# Editing a minibinder against an ATPase from Terriglobus albidus

Target ATPase sequence: MMHHAMAQTSTAAVQEGNAHVVNTFRFEIAAPMAQVAPLFAPEAERRWAGEHWNPVFAYPQPGSDVQGAVWTIRHGDVDSVWVNTLFDVAGGRMQYVAVVGTQFTMTVDVRVTALQDRRTAVEVTYARTALDRGVNQRVIELGRHDRESGPEWQHGIETALGLQQK

Starting minibinder sequence: SAEEYLRQLREILRRVRAVYRDYRQNGGSVEEAKQQLRPLLRELERVKARAKAEGLYNSEADNAYLDALFLIYFFFKF

A model of the two together, with the target as the first chain:
């Protein structure tokens, strides 16, 4: 009797709260860090991230890749608002944060490291946080997809730099 | 009417979810899924634009719109 009652109590406490998921993926680019690091920024991503990446800048105007830049992206009737919170190309550290409507936030955290033979290692950490519990499952599923994003990012960047075509 | 708006969005969502399920269960390609989703996205946008122009409101339709939006715009990245 007592063993059964204690198990029921712990289950309820585990299931509450807004979803928060963090996923990291890694890839390499056969290009020097000086060419790769600047690609992780709102204007530069137009070259490789795909047609869904279409920033409209509030700051600066005209739009450019500076720390503190603010842009929006429209997703049907939902807008995301983005801030370029860290833009240290020389140090290989870039970060931007979004609020997506009233649904969730996300942080894109990029670290690049120079490797031998004019190559660059890239490490990307995605964090997503639901702003409403009704969005929790959507955020969790997006997080699973995030974990698998390395090849897509690598291919887009390689294409933009004129590297491997196969 | 608001009832037509809801019915239209629920039908679009059902089709979007079917594409998503096939992608997940059959290991399909993202490109194949996107080709199936393009006409659904066009219809989704048309229905939403009409509802806005006519001043229609329905909270269940808005939730169906968000469900479709998440799959199309954030999962498949349209």
């Amino acid at each position: 009797m007592m063993h059964h009652a204690m198990a029921q109590t712990s289950t309820a406490a585990v299931q509450e709260g807004n979803a928060h998921v963090v996923n990291t993926f890694r890839f390499e680019i056969a290009a020097p860090m000086a060419q790769v690091a600047p690609l992780f920024a709102p204007e530069a991503e137009r070259r490789w991230a795909g047609e869904h990446w279409n920033p409209v800048f509030a700051y600066p105007q005209p739009g450019s890749d500076v720390q503190g830049a603010v842009w929006t992206i429209r997703h049907g009737d939902v807008d995301s608002v983005w801030v370029n919170t860290l833009f240290d190309v020389a140090g290989g550290r870039m970060q931007y944060v979004a609020v997506v409507g009233t649904q969730f936030t996300m942080t894109v955290d990029v670290r690049v490291t120079a490797l031998q033979d004019r190559r660059t290692a890239v490490e990307v950490t995605y964090a997503r946080t639901a702003l409403d519990r009704g969005v929790n499952q959507r955020v969790i599923e997006l997080g699973r997809h995030d974990r698998e994003s390395g090849p897509e990012w690598q291919h887009g960047i390689e294409t933009a730099l004129g590297l491997q075509q196969k | 009417s608001a009832e037509e708006y809801l019915r239209q969005l629920r039908e679009i969502l059902r089709r979007v979810r079917a594409v998503y399920r096939d992608y997940r269960q059959n290991g399909g390609s993202v490109e194949e899924a996107k080709q199936q989703l393009r006409p659904l996205l066009r219809e989704l946008e048309r229905v939403k634009a009409r509802a806005k122009a006519e001043g229609l409101y329905n909270s269940e339709a808005d939730n169906a719109y968000l469900d479709a939006l998440f799959l199309i715009y954030f999962f498949f990245k349209f």

All structures and effects on binding described here came from computation, not from experimental measurement.

## Y73->R

The first mutant, Y73->R, was predicted to bind far worse than the starting design. In the binder's third helix, Y73 had rested against target H75 and G76, and with arginine there the binder could not be placed reliably. A flexible, charged chain was probably a poor substitute for the flat ring. The starting design remained the template, the best design so far and the basis for the next edit.

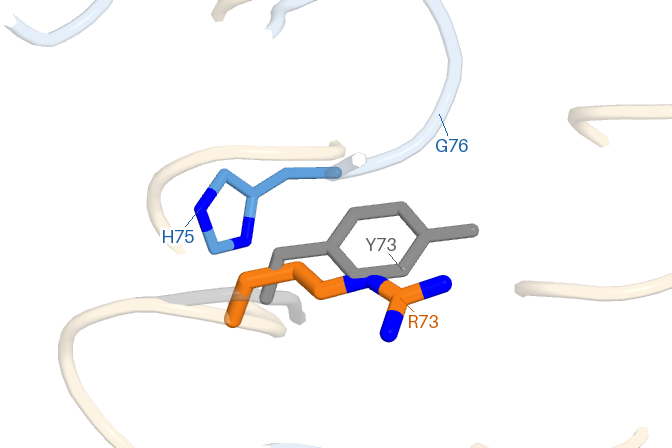
Y73->R laid onto the earlier pose, with the old side chain in gray, the new one in orange, and target H75 and G76 in blue. Throughout, dashed lines are the polar contacts of just the one model drawn; the text goes by what most predictions agree on, which may be fewer bonds.

## K48->I

In helix 2, K48->I was predicted to be harmless but no improvement, so it was not kept. The lysine had leaned on target D77, which isoleucine only grazed. That contact apparently contributed little in this template.

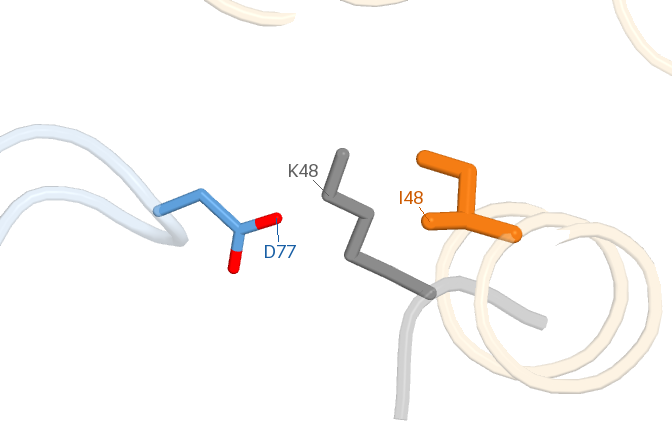
K48->I beside target D77.

## Y20->N

Predicted affinity stayed about level with Y20->N in helix 1. The tyrosine had hydrogen-bonded to target E141, whereas asparagine bonded to target H145 in a shifted pose. Helix 2 picked up contacts with target E51 and E152 while helix 3 shed some of its own, so gains and losses may have cancelled. The template kept Y20.

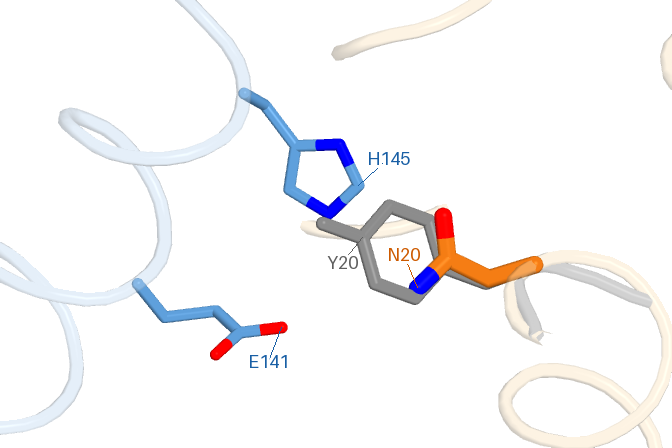
Y20->N with target E141 and H145, the old binder laid onto the new pose.

## F74->W

Enlarging a ring in helix 3 through F74->W was predicted to be harmful. Phenylalanine had nestled among target H75, V100, F104 and L142, but tryptophan retained only V100. This largely hydrophobic pocket seemed to fit the smaller ring better, and new polar contacts elsewhere, with target E51 and H52, did not compensate.

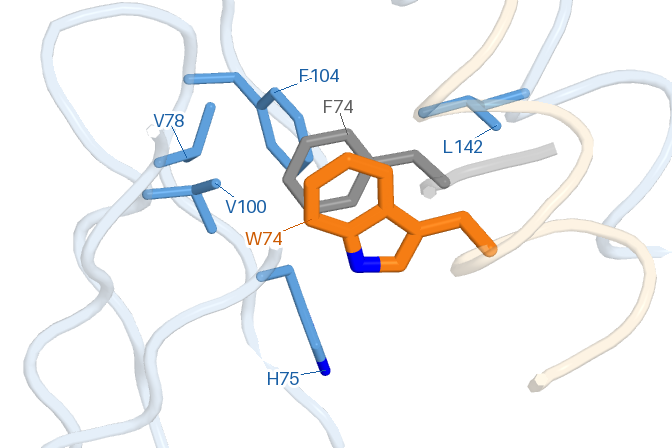
F74->W among target H75, V78, V100, F104 and L142.

## L66->S

The L66->S mutant was predicted to bind much worse. Leucine, in helix 3, had lain against target Q103, and the serine version yielded no trustworthy pose. Serine offers little packing surface and favors helices less than leucine does, and either property could have mattered.

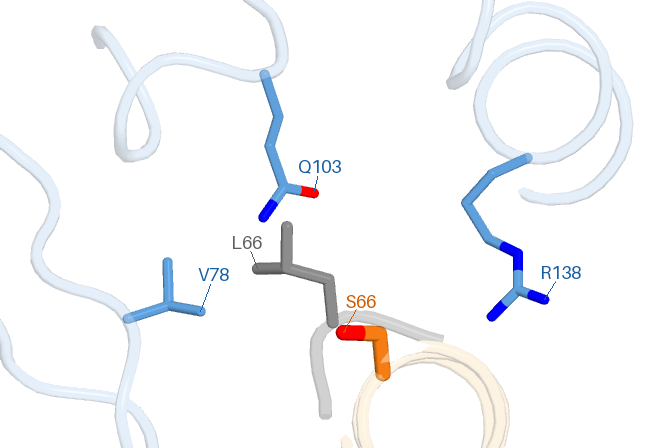
L66->S near target V78, Q103 and R138.

## L69->D

With L69->D, also in helix 3, predicted affinity fell steeply. Leucine had made a hydrophobic contact with target V78, while aspartate merely brushed target H75 and G76. The pose moved, and binder K48 and Y65 lost interactions with target D77. A carboxylate is costly to strip of water, which likely made it a poor neighbor for valine.

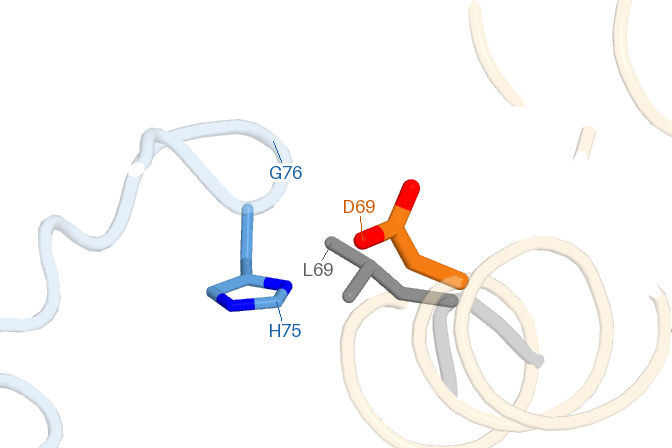
L69->D with target H75 and G76, the old binder superimposed on the new pose.

## F70->Q

F70->Q was predicted to be severely damaging. From helix 3, the phenylalanine had reached target Q103, F104, V135, R138 and L142; with glutamine, no dependable binding arrangement emerged. A polar amide presumably could not replace a ring so deeply engaged with nonpolar surface.

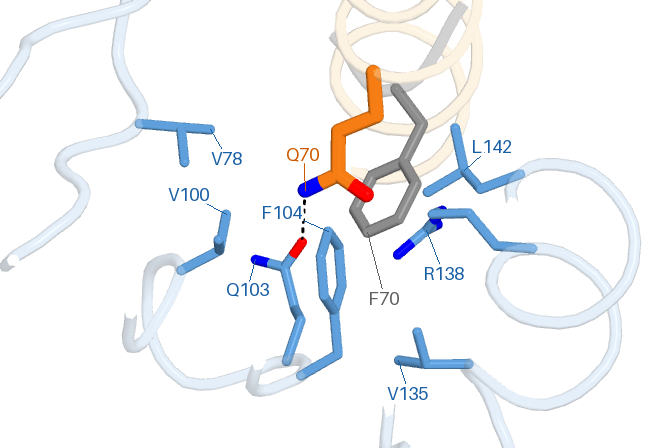
F70->Q amid target V78, V100, Q103, F104, V135, R138 and L142.

## L66->K

Another edit at binder position 66, L66->K, lowered predicted affinity. Unlike leucine beside target Q103, lysine found no lasting partner. Binder F70 also lost touch with target Q103 and V135, and binder K52 lost its salt bridge to target D77. Together with the serine mutant, this suggested that a nonpolar side chain here helped seat the helix.

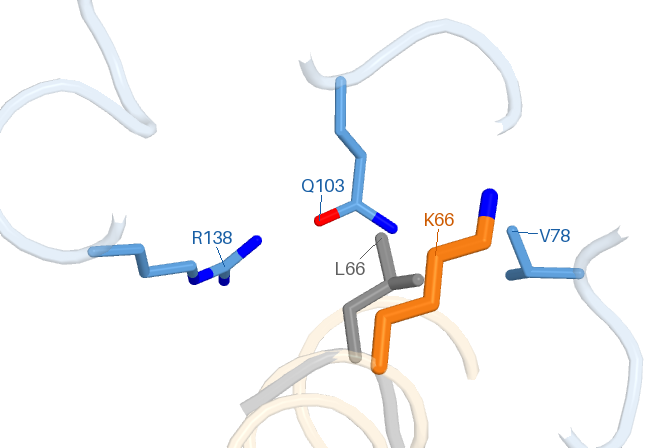
L66->K near target V78, Q103 and R138.

## D67->F

The helix 3 mutant D67->F was predicted to bind far worse. Aspartate had formed a salt bridge with target R138. Phenylalanine instead lay against target R138 and E141, and the binder shifted. Although helix 1 made new contacts, they apparently could not repay the loss of the charge pair.

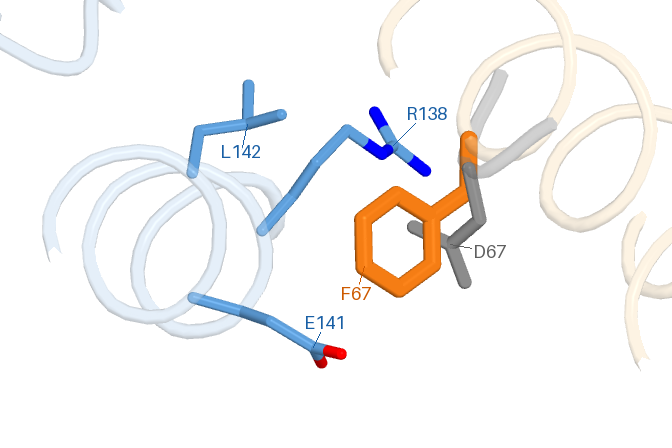
D67->F with target R138, E141 and L142, the old binder laid onto the new pose.

## Y65->L

Predicted affinity fell with Y65->L in helix 3. Tyrosine had both pressed against target D77 and hydrogen-bonded to its backbone, whereas leucine made no persistent contact. Binder K48 and K52 also let go of D77, and binder L69 left target V78. The tyrosine's reach and hydroxyl may therefore have steadied this whole edge of the interface.

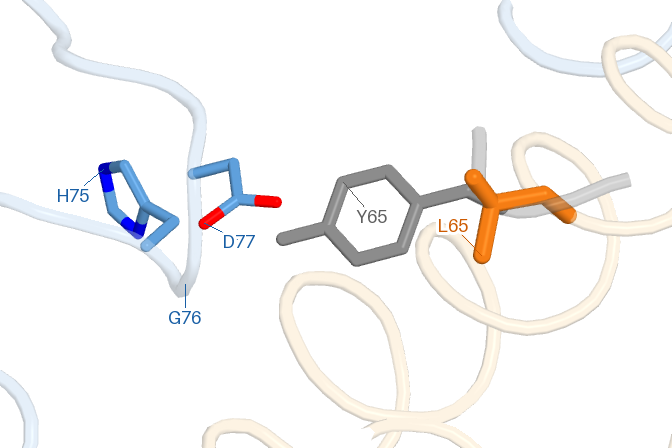
Y65->L beside target H75, G76 and D77.

## R24->Y

R24->Y, in helix 1, was predicted to be advantageous. Arginine had lacked a stable partner, but tyrosine hydrogen-bonded to target H145 and settled against both H145 and E148. A ring with a polar tip seemed well suited to this stretch of target helix.

The pose shifted as well. Binder R17 paired with target E141, binder Y20 traded its hydrogen bond to E141 for contact with target H145, and binder V30 met target E152. This mutant became the template.

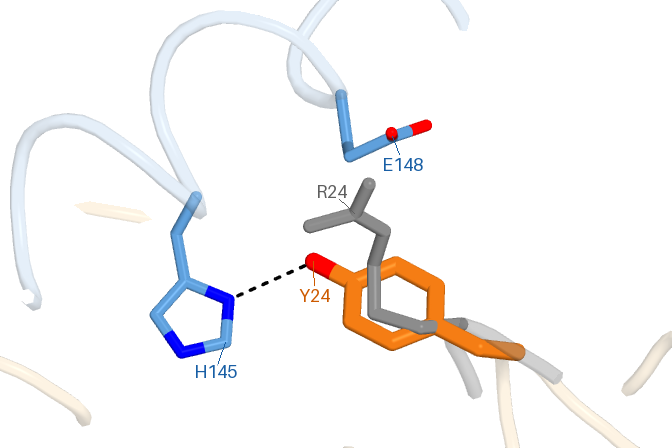
R24->Y with target H145 and E148, the old binder superimposed on the new pose.

## K48->R

Added to the Y24 template, K48->R raised predicted affinity. Lysine already formed a salt bridge with target D77 in this pose, and arginine preserved it. Elsewhere, binder F74 gained contact with target F104, while binder K77 and F78 made backbone hydrogen bonds with target E152 and E51, respectively. The broader guanidinium group may have held D77 in a geometry that let the rest settle more closely. The template now carried both Y24 and R48.

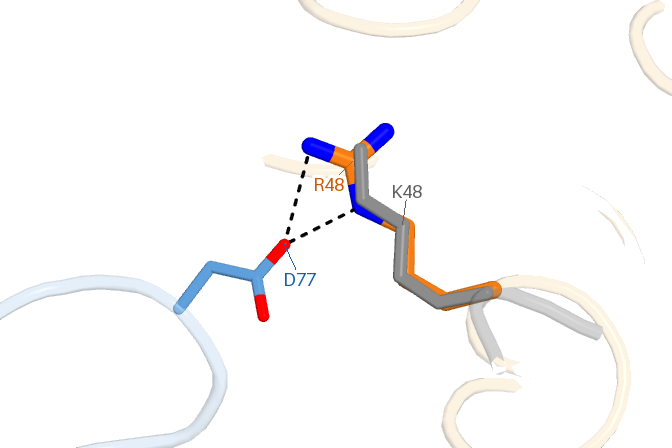
K48->R beside target D77.

## D62->R

Reversing a charge in helix 3 with D62->R was predicted to be very harmful. Aspartate had made no consistent target contact, and arginine scarcely reached target Q103, yet the distant binder F75 lost target E148 and S149. An electrostatic effect was possible, but the local contacts did not explain so large a drop.

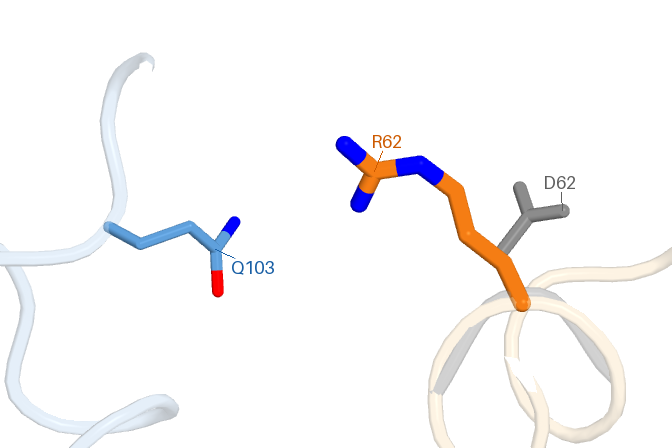
D62->R near target Q103.

## Q25->E

The Q25->E mutant, altered in helix 1, was predicted to bind much worse. Neither side chain engaged the target steadily. Binder V30 and E31 nevertheless lost target H155, and binder F74 moved from target V100 toward H145 and D146. Added negative charge might have been unwelcome near the acidic target helix, though no direct contact showed this.

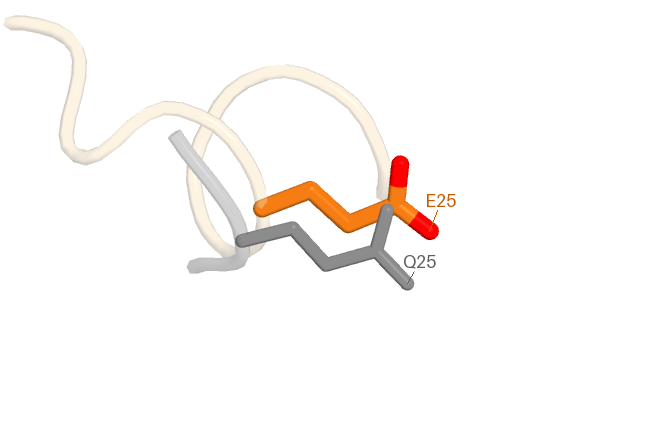
Q25->E, with no target residue close enough to be drawn.

## V30->I

V30->I added a single carbon in helix 2 and was predicted to be damaging. Isoleucine kept valine's contacts with target E152 and H155 and also reached P151. However, binder F74 slipped off target V100 and F104, and binder F75 off target H145. The extra bulk perhaps bought a peripheral contact at the expense of central packing.

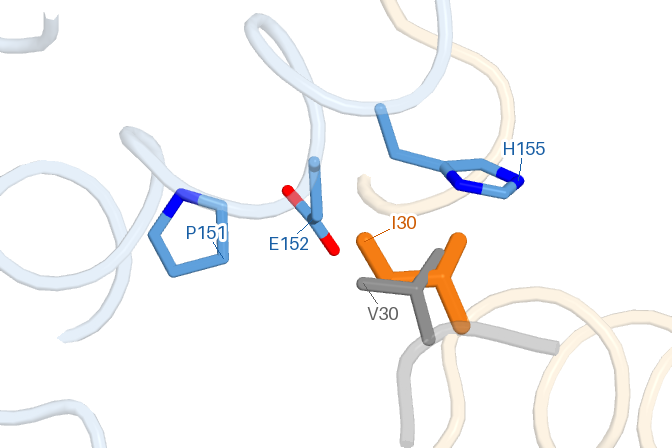
V30->I against target P151, E152 and H155.

## Y24->L

Predicted affinity dropped sharply with Y24->L. Tyrosine had hydrogen-bonded to target H145 and lain against H145 and E148, whereas leucine only skimmed H145. The pose shifted, undoing the contacts that binder R17, Y20 and V30 had gained when Y24 arrived. Hydrophobicity alone thus seemed insufficient, although the roles of ring and hydroxyl were not separated.

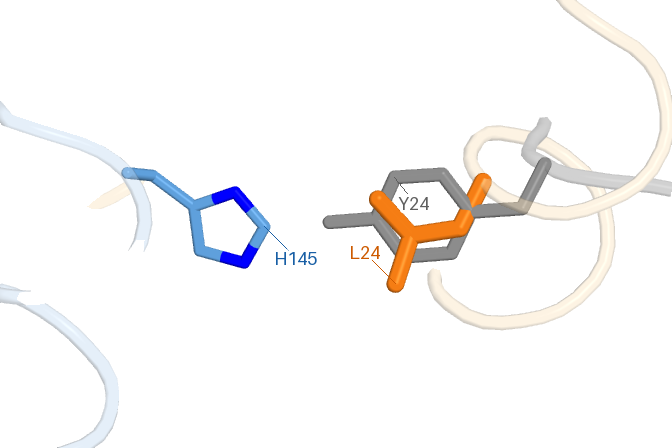
Y24->L with target H145, the old binder laid onto the new pose.

## Y23->R

In helix 1, Y23->R was predicted to be tolerated, with no real gain, and was not carried forward. Tyrosine had only grazed target P151, and arginine did the same to target E148. Binder Y24 lost its hydrogen bond to target H145, and binder V30 and E31 lost target H155, suggesting that those interactions were dispensable or offset by new ones, such as binder R38 pairing with target E51.

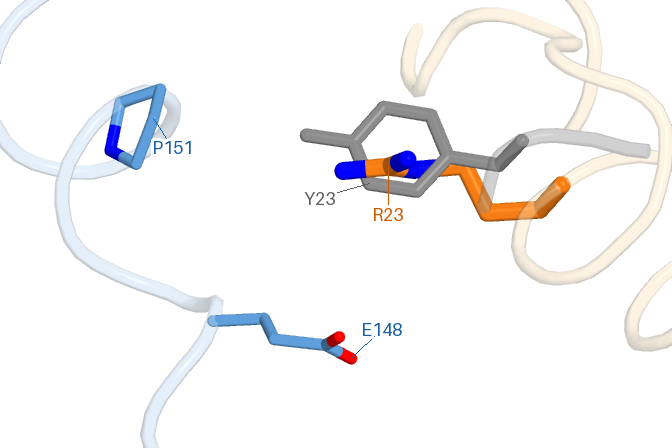
Y23->R near target E148 and P151.

## R48->F

The R48->F mutant was predicted to bind far worse. Phenylalanine still touched target D77 but could not form arginine's salt bridge. The pose changed, and binder R17, Y20 and Y24 lost contacts along the target helix. Since isoleucine had been tolerated here in the starting design, either the charge mattered mainly in the pose adopted with Y24, or the bulky ring was itself disruptive.

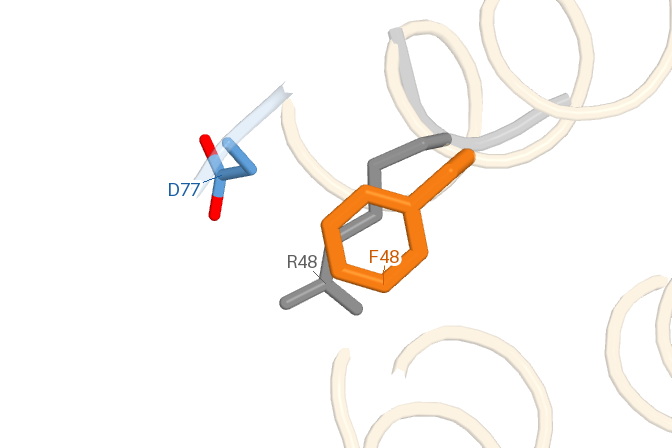
R48->F with target D77, the old binder superimposed on the new pose.

## The final design: R24->Y/K48->R

The best design overall carried R24->Y/K48->R. It was predicted to bind far better than the starting design, and its interface was modelled with confidence.

Final sequence: SAEEYLRQLREILRRVRAVYRDYYQNGGSVEEAKQQLRPLLRELERVRARAKAEGLYNSEADNAYLDALFLIYFFFKF

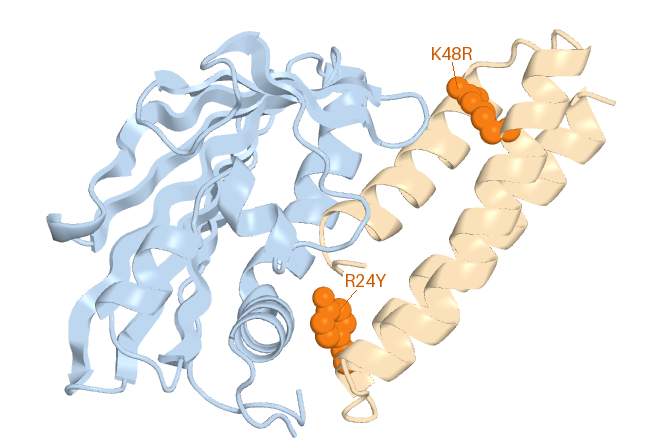
The whole final complex, with the target in pale blue, the binder in pale orange and the R24->Y/K48->R side chains as orange spheres.

## What this target wants from a binder

The predictions favored a nonpolar center on binder helix 3. Phenylalanines at 70 and 74 shared the patch around target V100, F104 and L142, flanked by leucines at 66 and 69 and a tyrosine at 73. Polar or charged replacements at 66, 69, 70 and 73 all lowered predicted affinity, as did a larger ring at 74.

Around that center, the predictions favored matched polar partners. Binder D67 supplied a negative charge for target R138, while target D77 was held by binder Y65, K52 and position 48, where arginine did best among the residues tried. On helix 1, tyrosine at 24 suited target H145 and E148 better than arginine or leucine did. Binder positions 20 and 23 each tolerated the one substitution tested.

The predictions argued against phenylalanine in place of the salt-bridging residues at binder positions 48 and 67, leucine at 65, and extra bulk at 30. They also disfavored a positive charge at 62 and a negative one at 25, so even positions without a steady target contact were not necessarily free to change.